Designing a nanobody against a bacterial plasmid stabilization system protein

The target is a bacterial plasmid stabilization system protein: MYKLDISKKAFDFIKNLQAKQFKQVQIAILELLKNPTPHDSKALVNYPNLFRKDIGEYRVVYRYDTEVVYIMLVDKRNDDEIYKQLKRLS

The starting nanobody, numbered sequentially along its chain, is: EVQLVESGGGLVQAGESLRLSCAASGSTKGIYRVGWYRQPPGKQREGVAAIYTDGSTRYAESVKGRFAISKANAKNTVYLQMNSLRPEDTAVYYCKVLTILDTYWGQGTQVTVSS

In silico complex, binder last:
């Protein structure tokens, strides 16, 4: 089982979710710690080390190494918005 | 790519101080967290201190009050001030830098504290 590293930005977003969505996103993150390459995860275009996994109306952007899953961003599913945030942060 | 160079290690007596430096170069715009880790002889690597882009800091319980992490943004350098050193602080100290795209580790610097 991988260790979790969650960015402040991702944590703050998740913390403000309503209870049902909070639980759904938490469970999805925990499942990534068991398997960071589930069949419903896709690599991001132009960011080959980053992956996305969609949970309801939300998207988790993450990367991983042999020991740790790094949760970088969590936001509403919107391809344009996620790429805008990645450009600002990179 | 980010390249990291640690410096400032050495041999000191218990109760003395050292300051470690971690200088980052290359693609440094995406750095959002810098941390210090240490690997004591025969033990697993453990976290010591971290500093975030907003300047907030976190410390391992064993070093609180003795160690201080800081940054000099103009130099892309993070420091670890280690005061009141104890023999159990003896370890190889590593700088770890997190960017959005990847994780980078320094080569390590040896700190040895004799009694």
């Amino acid at each position: 089982m991988y260790k979790l590293d969650i960015s402040k930005k991702a944590f703050d977003f998740i913390k403000n979710l309503q209870a049902k969505q909070f639980k759904q996103v938490q469970i999805a993150i925990l499942e990534l710690l068991k398997n960071p390459t589930p069949h419903d995860s896709k690599a991001l275009v132009n960011y080959p080390n980053l992956f996305r996994k969609d949970i309801g109306e939300y998207r988790v952007v993450y990367r991983y190494d042999t020991e740790v899953v790094y949760i970088m961003l969590v936001d509403k599913r919107n391809d344009d918005e996620i790429y805008k945030q990645l450009k600002r942060l990179s | 790519e980010v390249q990291l160079v640690e410096s400032g290690g050495g041999l000191v007596q218990a109760g003395e101080s050292l300051r470690l430096s971690c200088a980052a170069s290359g693609s440094t715009k995406g750095i959002y967290r810098v941390g210090w880790y240490r690997q004591p002889p025969g033990k697993q690597r453990e976290g010591v201190a971290a500093i975030y882009t907003d300047g907030s800091t976190r410390y391992a319980e064993s070093v609180k009050g003795r160690f201080a992490i800081s940054k000099a943004n103009a130099k892309n350098t993070v420091y670890l001030q280690m005061n009141s050193l104890r023999p159990e602080d003896t370890a190889v100290y590593y700088c770890k830098v997190l960017t959005i795209l990847d994780t980078y580790w320094g080569q390590g610097t040896q700190v040895t504290v004799s009694s």

All structures and changes in binding described here are predictions from a computer model, and none has been measured.

What does Y32→V do in the binder's CDR1 loop, where the tyrosine rests against the target's M72? Predicted affinity rises, and this mutant becomes the parent sequence. The valine only grazes M72, but the binder's L98 now packs against that methionine, and its I100 reaches the target's S90. Removing the bulky ring may let these CDR3 side chains settle closer.

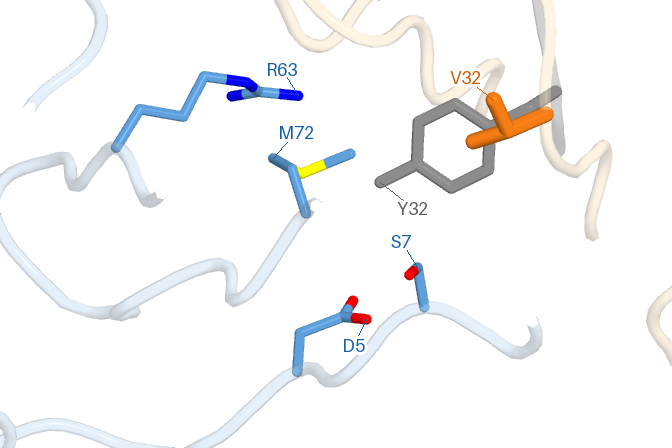
Y32→V near target D5, S7, R63 and M72, with the old side chain gray, the new one orange and target residues blue. Dashes in these pictures mark polar contacts in a single prediction; a bond that most other predictions lack is treated as absent in the text.

In CDR3, the binder's D102 hydrogen-bonds through its backbone to the target's R63. How does D102→N fare, keeping the shape but removing the charge? It raises predicted affinity and is carried forward. Asparagine makes the same backbone bond, so the contacts do not explain the gain. Perhaps a neutral polar group is easier to accommodate here than a carboxylate.

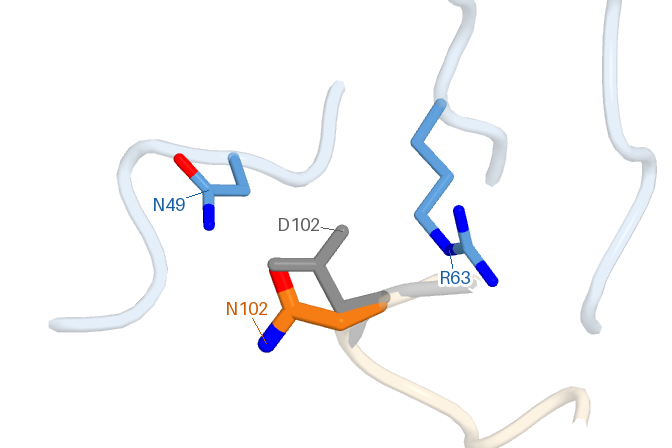
D102→N with target N49 and R63.

The binder's T99, also in CDR3, makes its own backbone hydrogen bond to target R63. What follows from T99→M, which brings in a longer, nonpolar side chain? Predicted affinity falls sharply, and the parent sequence stays. The model cannot place this mutant on the target with confidence. Since the threonine's contact ran through its backbone, any cause may lie in how the loop is shaped in this particular sequence.

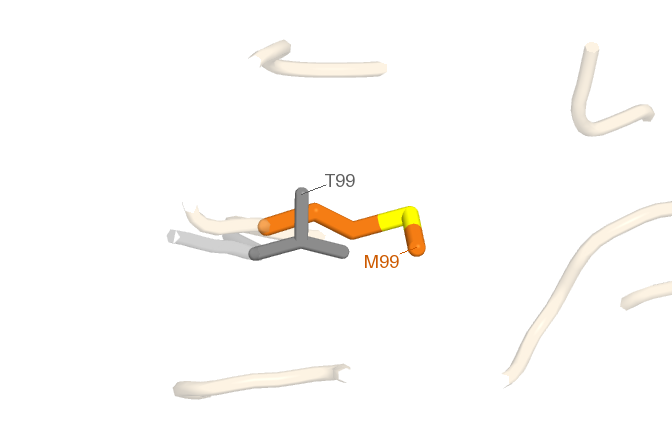
T99→M, with no target residue near enough to draw.

Over in CDR2, the binder's D54 forms a salt bridge with K8 on a target helix. What is the effect of D54→I? There is a large fall in predicted affinity, and the substitution is discarded. No reliable binding arrangement emerges. Isoleucine cannot pair with lysine's positive charge, which suggests that the salt bridge helps hold the nanobody in place.

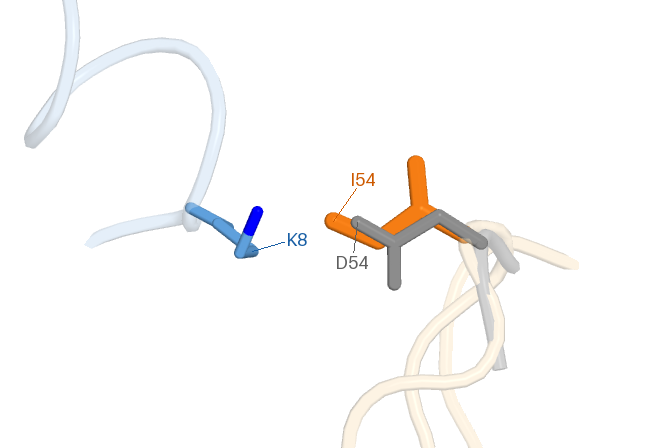
D54→I, laid onto the parent's pose, with target K8.

Valine has nearly the shape of threonine, with a methyl in place of the hydroxyl. How does T99→V affect the binder at this backbone link to target R63? Predicted affinity drops steeply, so threonine stays. The model again finds no convincing complex. Matching the shape is evidently not enough in this parent sequence, though the contacts offer no explanation.

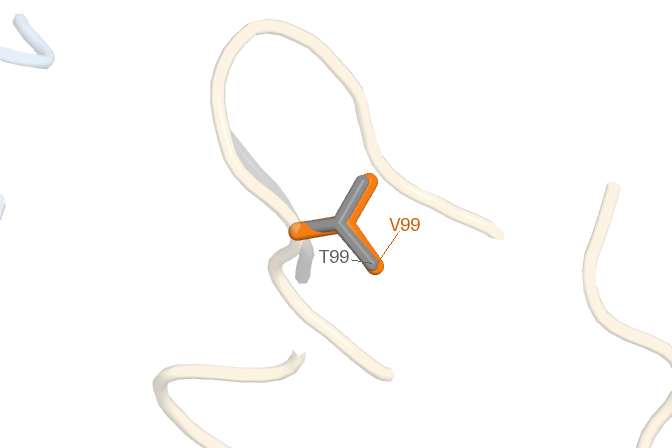
T99→V, laid onto the parent's pose, with no target residue close enough to show.

The binder's N102 also holds target R63 through its backbone. What happens with N102→I? The mutant is set aside after a large fall in predicted affinity. Its position on the target is uncertain. Aspartate and asparagine both support the backbone bond, so this spot may need a small polar residue, or may be unable to take isoleucine's branch so close to the main chain.

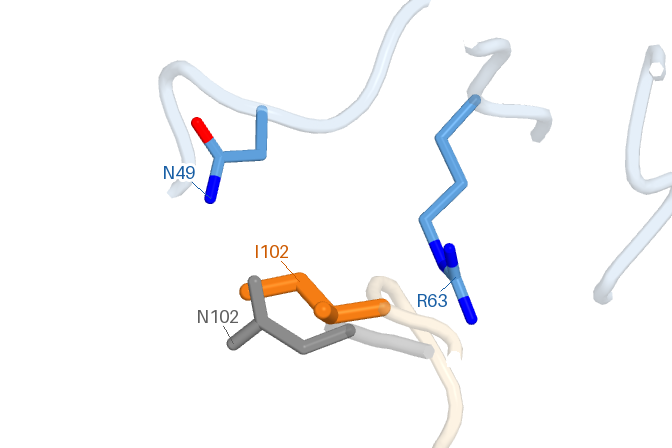
N102→I, laid onto the parent's pose, with target N49 and R63.

The binder's I100 bonds through its backbone to target R63, while its side chain lies against M72, L86, L89 and S90. What does trimming one carbon with I100→V do? Predicted affinity falls, and isoleucine is retained. Valine keeps the backbone bond and the contact with L89 but loses M72, L86 and S90. It is probably too short to fill this largely hydrophobic patch.

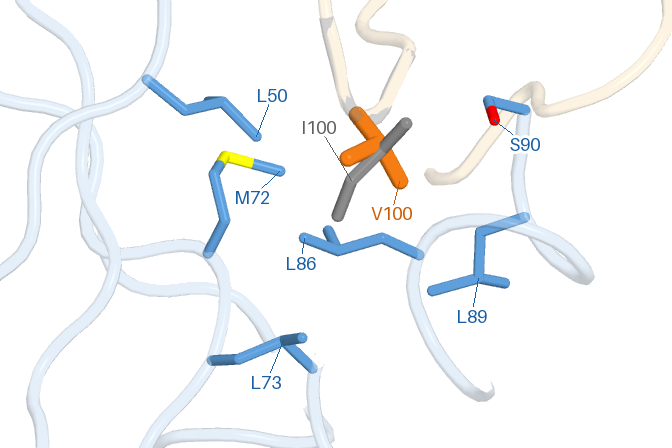
I100→V among target L50, M72, L73, L86, L89 and S90.

In CDR1, the binder's K29 lies against S90, the target's last residue, and hydrogen-bonds to its backbone. How does K29→I compare? It lowers predicted affinity and is not kept. Isoleucine still touches S90, but the hydrogen bond is gone. The end of the target chain seems to suit a side chain that can donate such a bond.

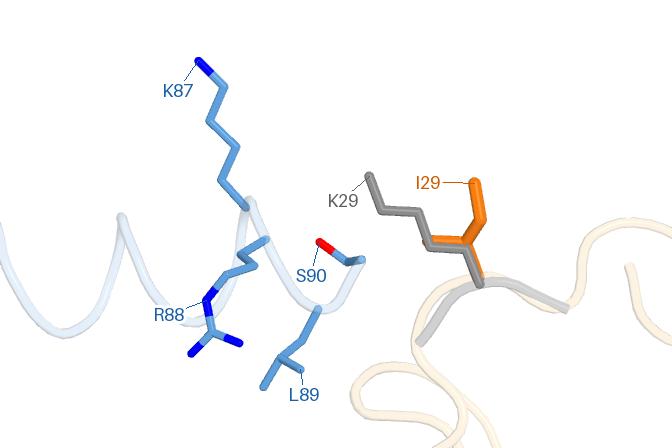
K29→I beside target K87, R88, L89 and S90.

Another CDR1 residue, R33, makes a salt bridge with D5 on a target strand. What comes of R33→S? Predicted affinity falls a long way, leaving the parent sequence unchanged. The model has no dependable placement for the mutant. Serine is polar but has neither arginine's reach nor its charge, and the pairing with D5 probably needs those.

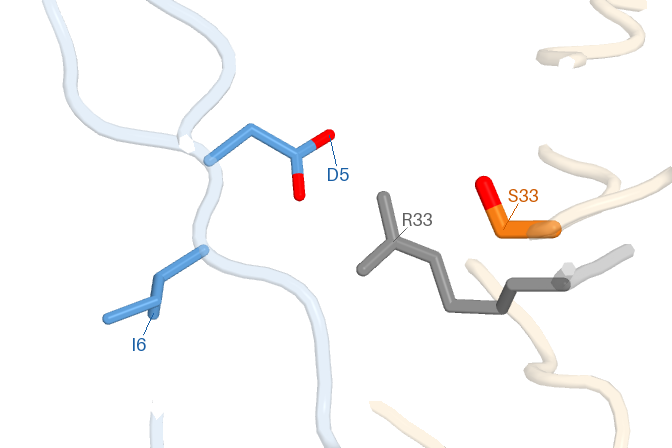
R33→S with target D5 and I6.

Leucine has the same atoms as isoleucine, branched differently. What does I100→L do where the binder meets target R63, M72, L86, L89 and S90? Predicted affinity falls, and the substitution is dropped. Leucine keeps all those contacts and adds the target's Y47 and L50, while the neighboring binder residue L101 loses a contact with S90. Touching more residues need not mean fitting better. Taken with the valine result, this suggests that both size and branching matter here.

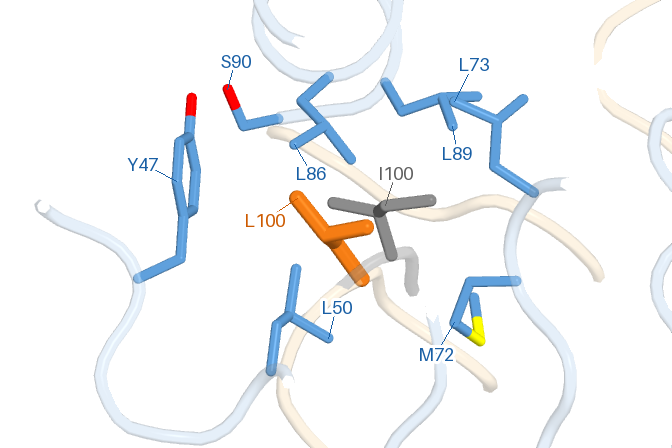
I100→L among target Y47, L50, M72, L73, L86, L89 and S90.

The binder's V32 only brushes the target's S7 and M72. What is the result of lengthening it with V32→L? Predicted affinity rises, and this mutant takes over as the parent sequence. Leucine lightly touches M72 and L89, so the contacts say little about why. A medium-sized aliphatic side chain may fill the edge of the hydrophobic patch better than valine, without the bulk of tyrosine.

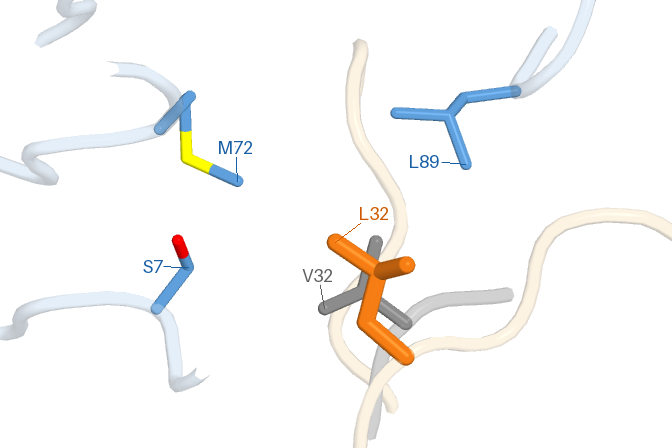
V32→L near target S7, M72 and L89.

With leucine now at position 32, the binder's T99 still makes its backbone bond to target R63. How does T99→M behave in this setting? This time predicted affinity rises, and methionine is carried forward. The backbone bond persists, the binder's framework residue R45 gains a salt bridge with target E67, and L101 loses its contact with S90. The new bridge may contribute, perhaps through a small shift of the whole nanobody. The two methionine mutants differ only at position 32, so the effect seems to depend on that residue, although the reversal could also reflect the model's uncertainty in placing the binder.

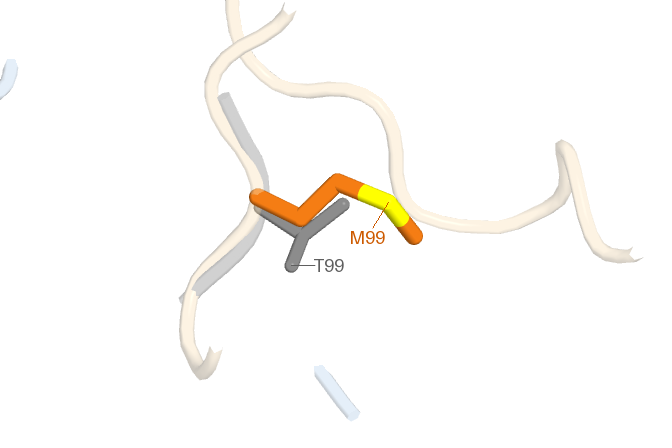
T99→M in the parent carrying L32, with no target residue within drawing range.

The binder's L101, in CDR3, nestles against Y47 and L50 in a target loop. What happens when L101→F puts an aromatic ring there? Predicted affinity goes down, so leucine remains. Phenylalanine keeps both contacts and also reaches target S90. No lost contact accounts for the fall, but the larger, flat ring may fit less comfortably.

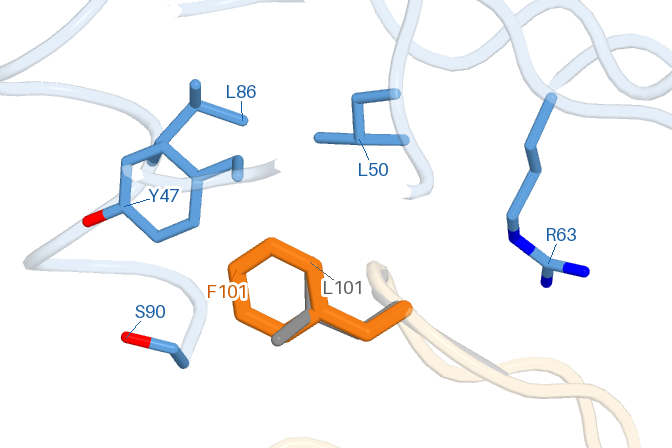
L101→F with target Y47, L50, R63, L86 and S90.

The binder's L98 sits on Y70 and M72, both on a target strand. What does moving its branch point with L98→I do? Predicted affinity falls heavily, and the mutant is rejected. Isoleucine makes only glancing contact with target D5, R63 and Y70, and the salt bridge between binder R45 and target E67 disappears. Branching next to the backbone probably keeps the side chain from lying snugly on the strand.

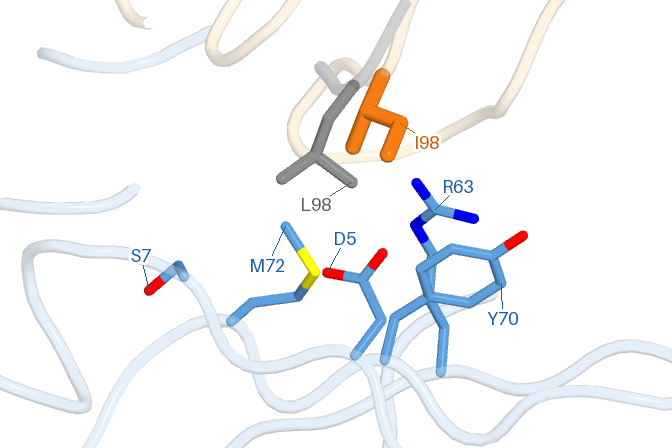
L98→I with target D5, S7, R63, Y70 and M72.

How does the binder respond to R33→L, which places a sizeable nonpolar side chain where arginine pairs with target D5? Predicted affinity plunges, and arginine is kept. No trustworthy complex is found. With serine and leucine giving the same result, the likeliest common cause is the loss of a long, positively charged partner for D5.

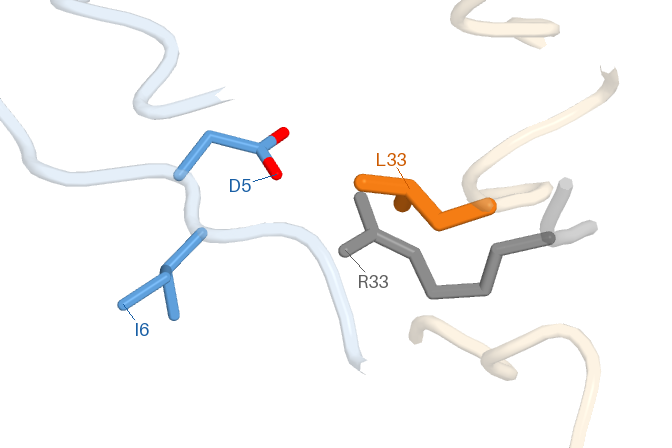
R33→L with target D5 and I6.

The binder's T103, in CDR3, hydrogen-bonds to target R63 and leans on Y70. What does T103→F bring? It causes a large drop in predicted affinity and is not adopted. The model cannot settle on a binding arrangement. Phenylalanine has no hydroxyl to offer R63, and its ring may be too big for the space beside Y70.

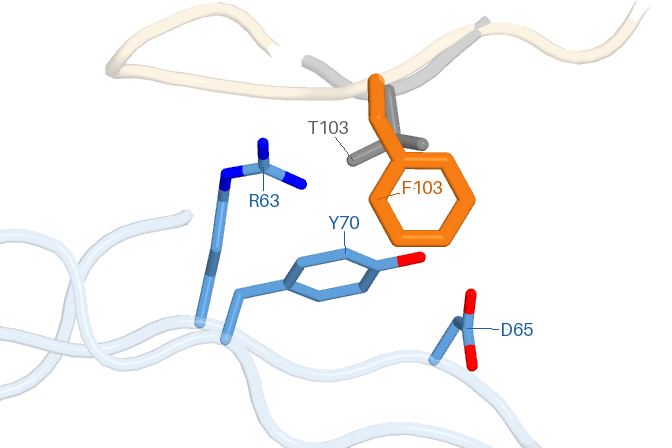
T103→F, laid onto the parent's pose, with target R63, D65 and Y70.

At the base of CDR3, the binder's K96 forms a salt bridge with target D5 and lies against Y70. What is the outcome of K96→I? Predicted affinity falls sharply, and the parent sequence stands. Isoleucine makes no lasting contact with the target. The binder's Y37 picks up a hydrogen bond to D5, but this apparently cannot replace a lysine that supplies both a charge and a long stem for packing.

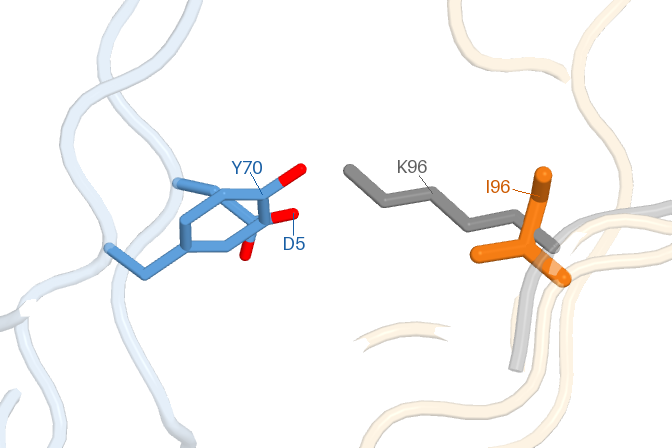
K96→I with target D5 and Y70.

The best design overall carries Y32→L/T99→M/D102→N. Its predicted affinity is far above that of the starting nanobody, and its interface is modelled with confidence. Its sequence is: EVQLVESGGGLVQAGESLRLSCAASGSTKGILRVGWYRQPPGKQREGVAAIYTDGSTRYAESVKGRFAISKANAKNTVYLQMNSLRPEDTAVYYCKVLMILNTYWGQGTQVTVSS

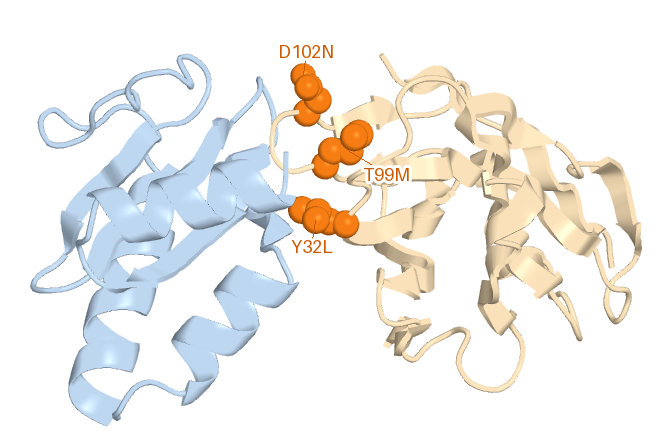
The final complex, with the target pale blue, the binder pale orange and the side chains that differ from the start as orange spheres.

The predictions favor a binder that lays CDR3 along the target's R63, with backbone hydrogen bonds from positions 99, 100 and 102 and a hydrogen bond from the small, polar T103. Asparagine is preferred at 102, and methionine helps at 99 only in the design that has leucine at 32. The target's hydrophobic surface calls for closely matched aliphatic side chains: L98 on Y70 and M72, I100 on M72, L86 and L89, and L101 on Y47 and L50, with L32 at the edge.

Around this core, the predictions favor complementary charges: binder R33 and K96 facing target D5, and D54 facing K8. K29 is best kept for the end of the target chain. The binder's R45 also pairs with E67 and its Y52 packs against K8, though neither was varied. The changes to avoid are stripping the charges that face D5 and K8, putting large nonpolar residues at 102 or 103, valine at 99, aromatic rings at 32 or 101, and even modest changes of shape at 98 and 100.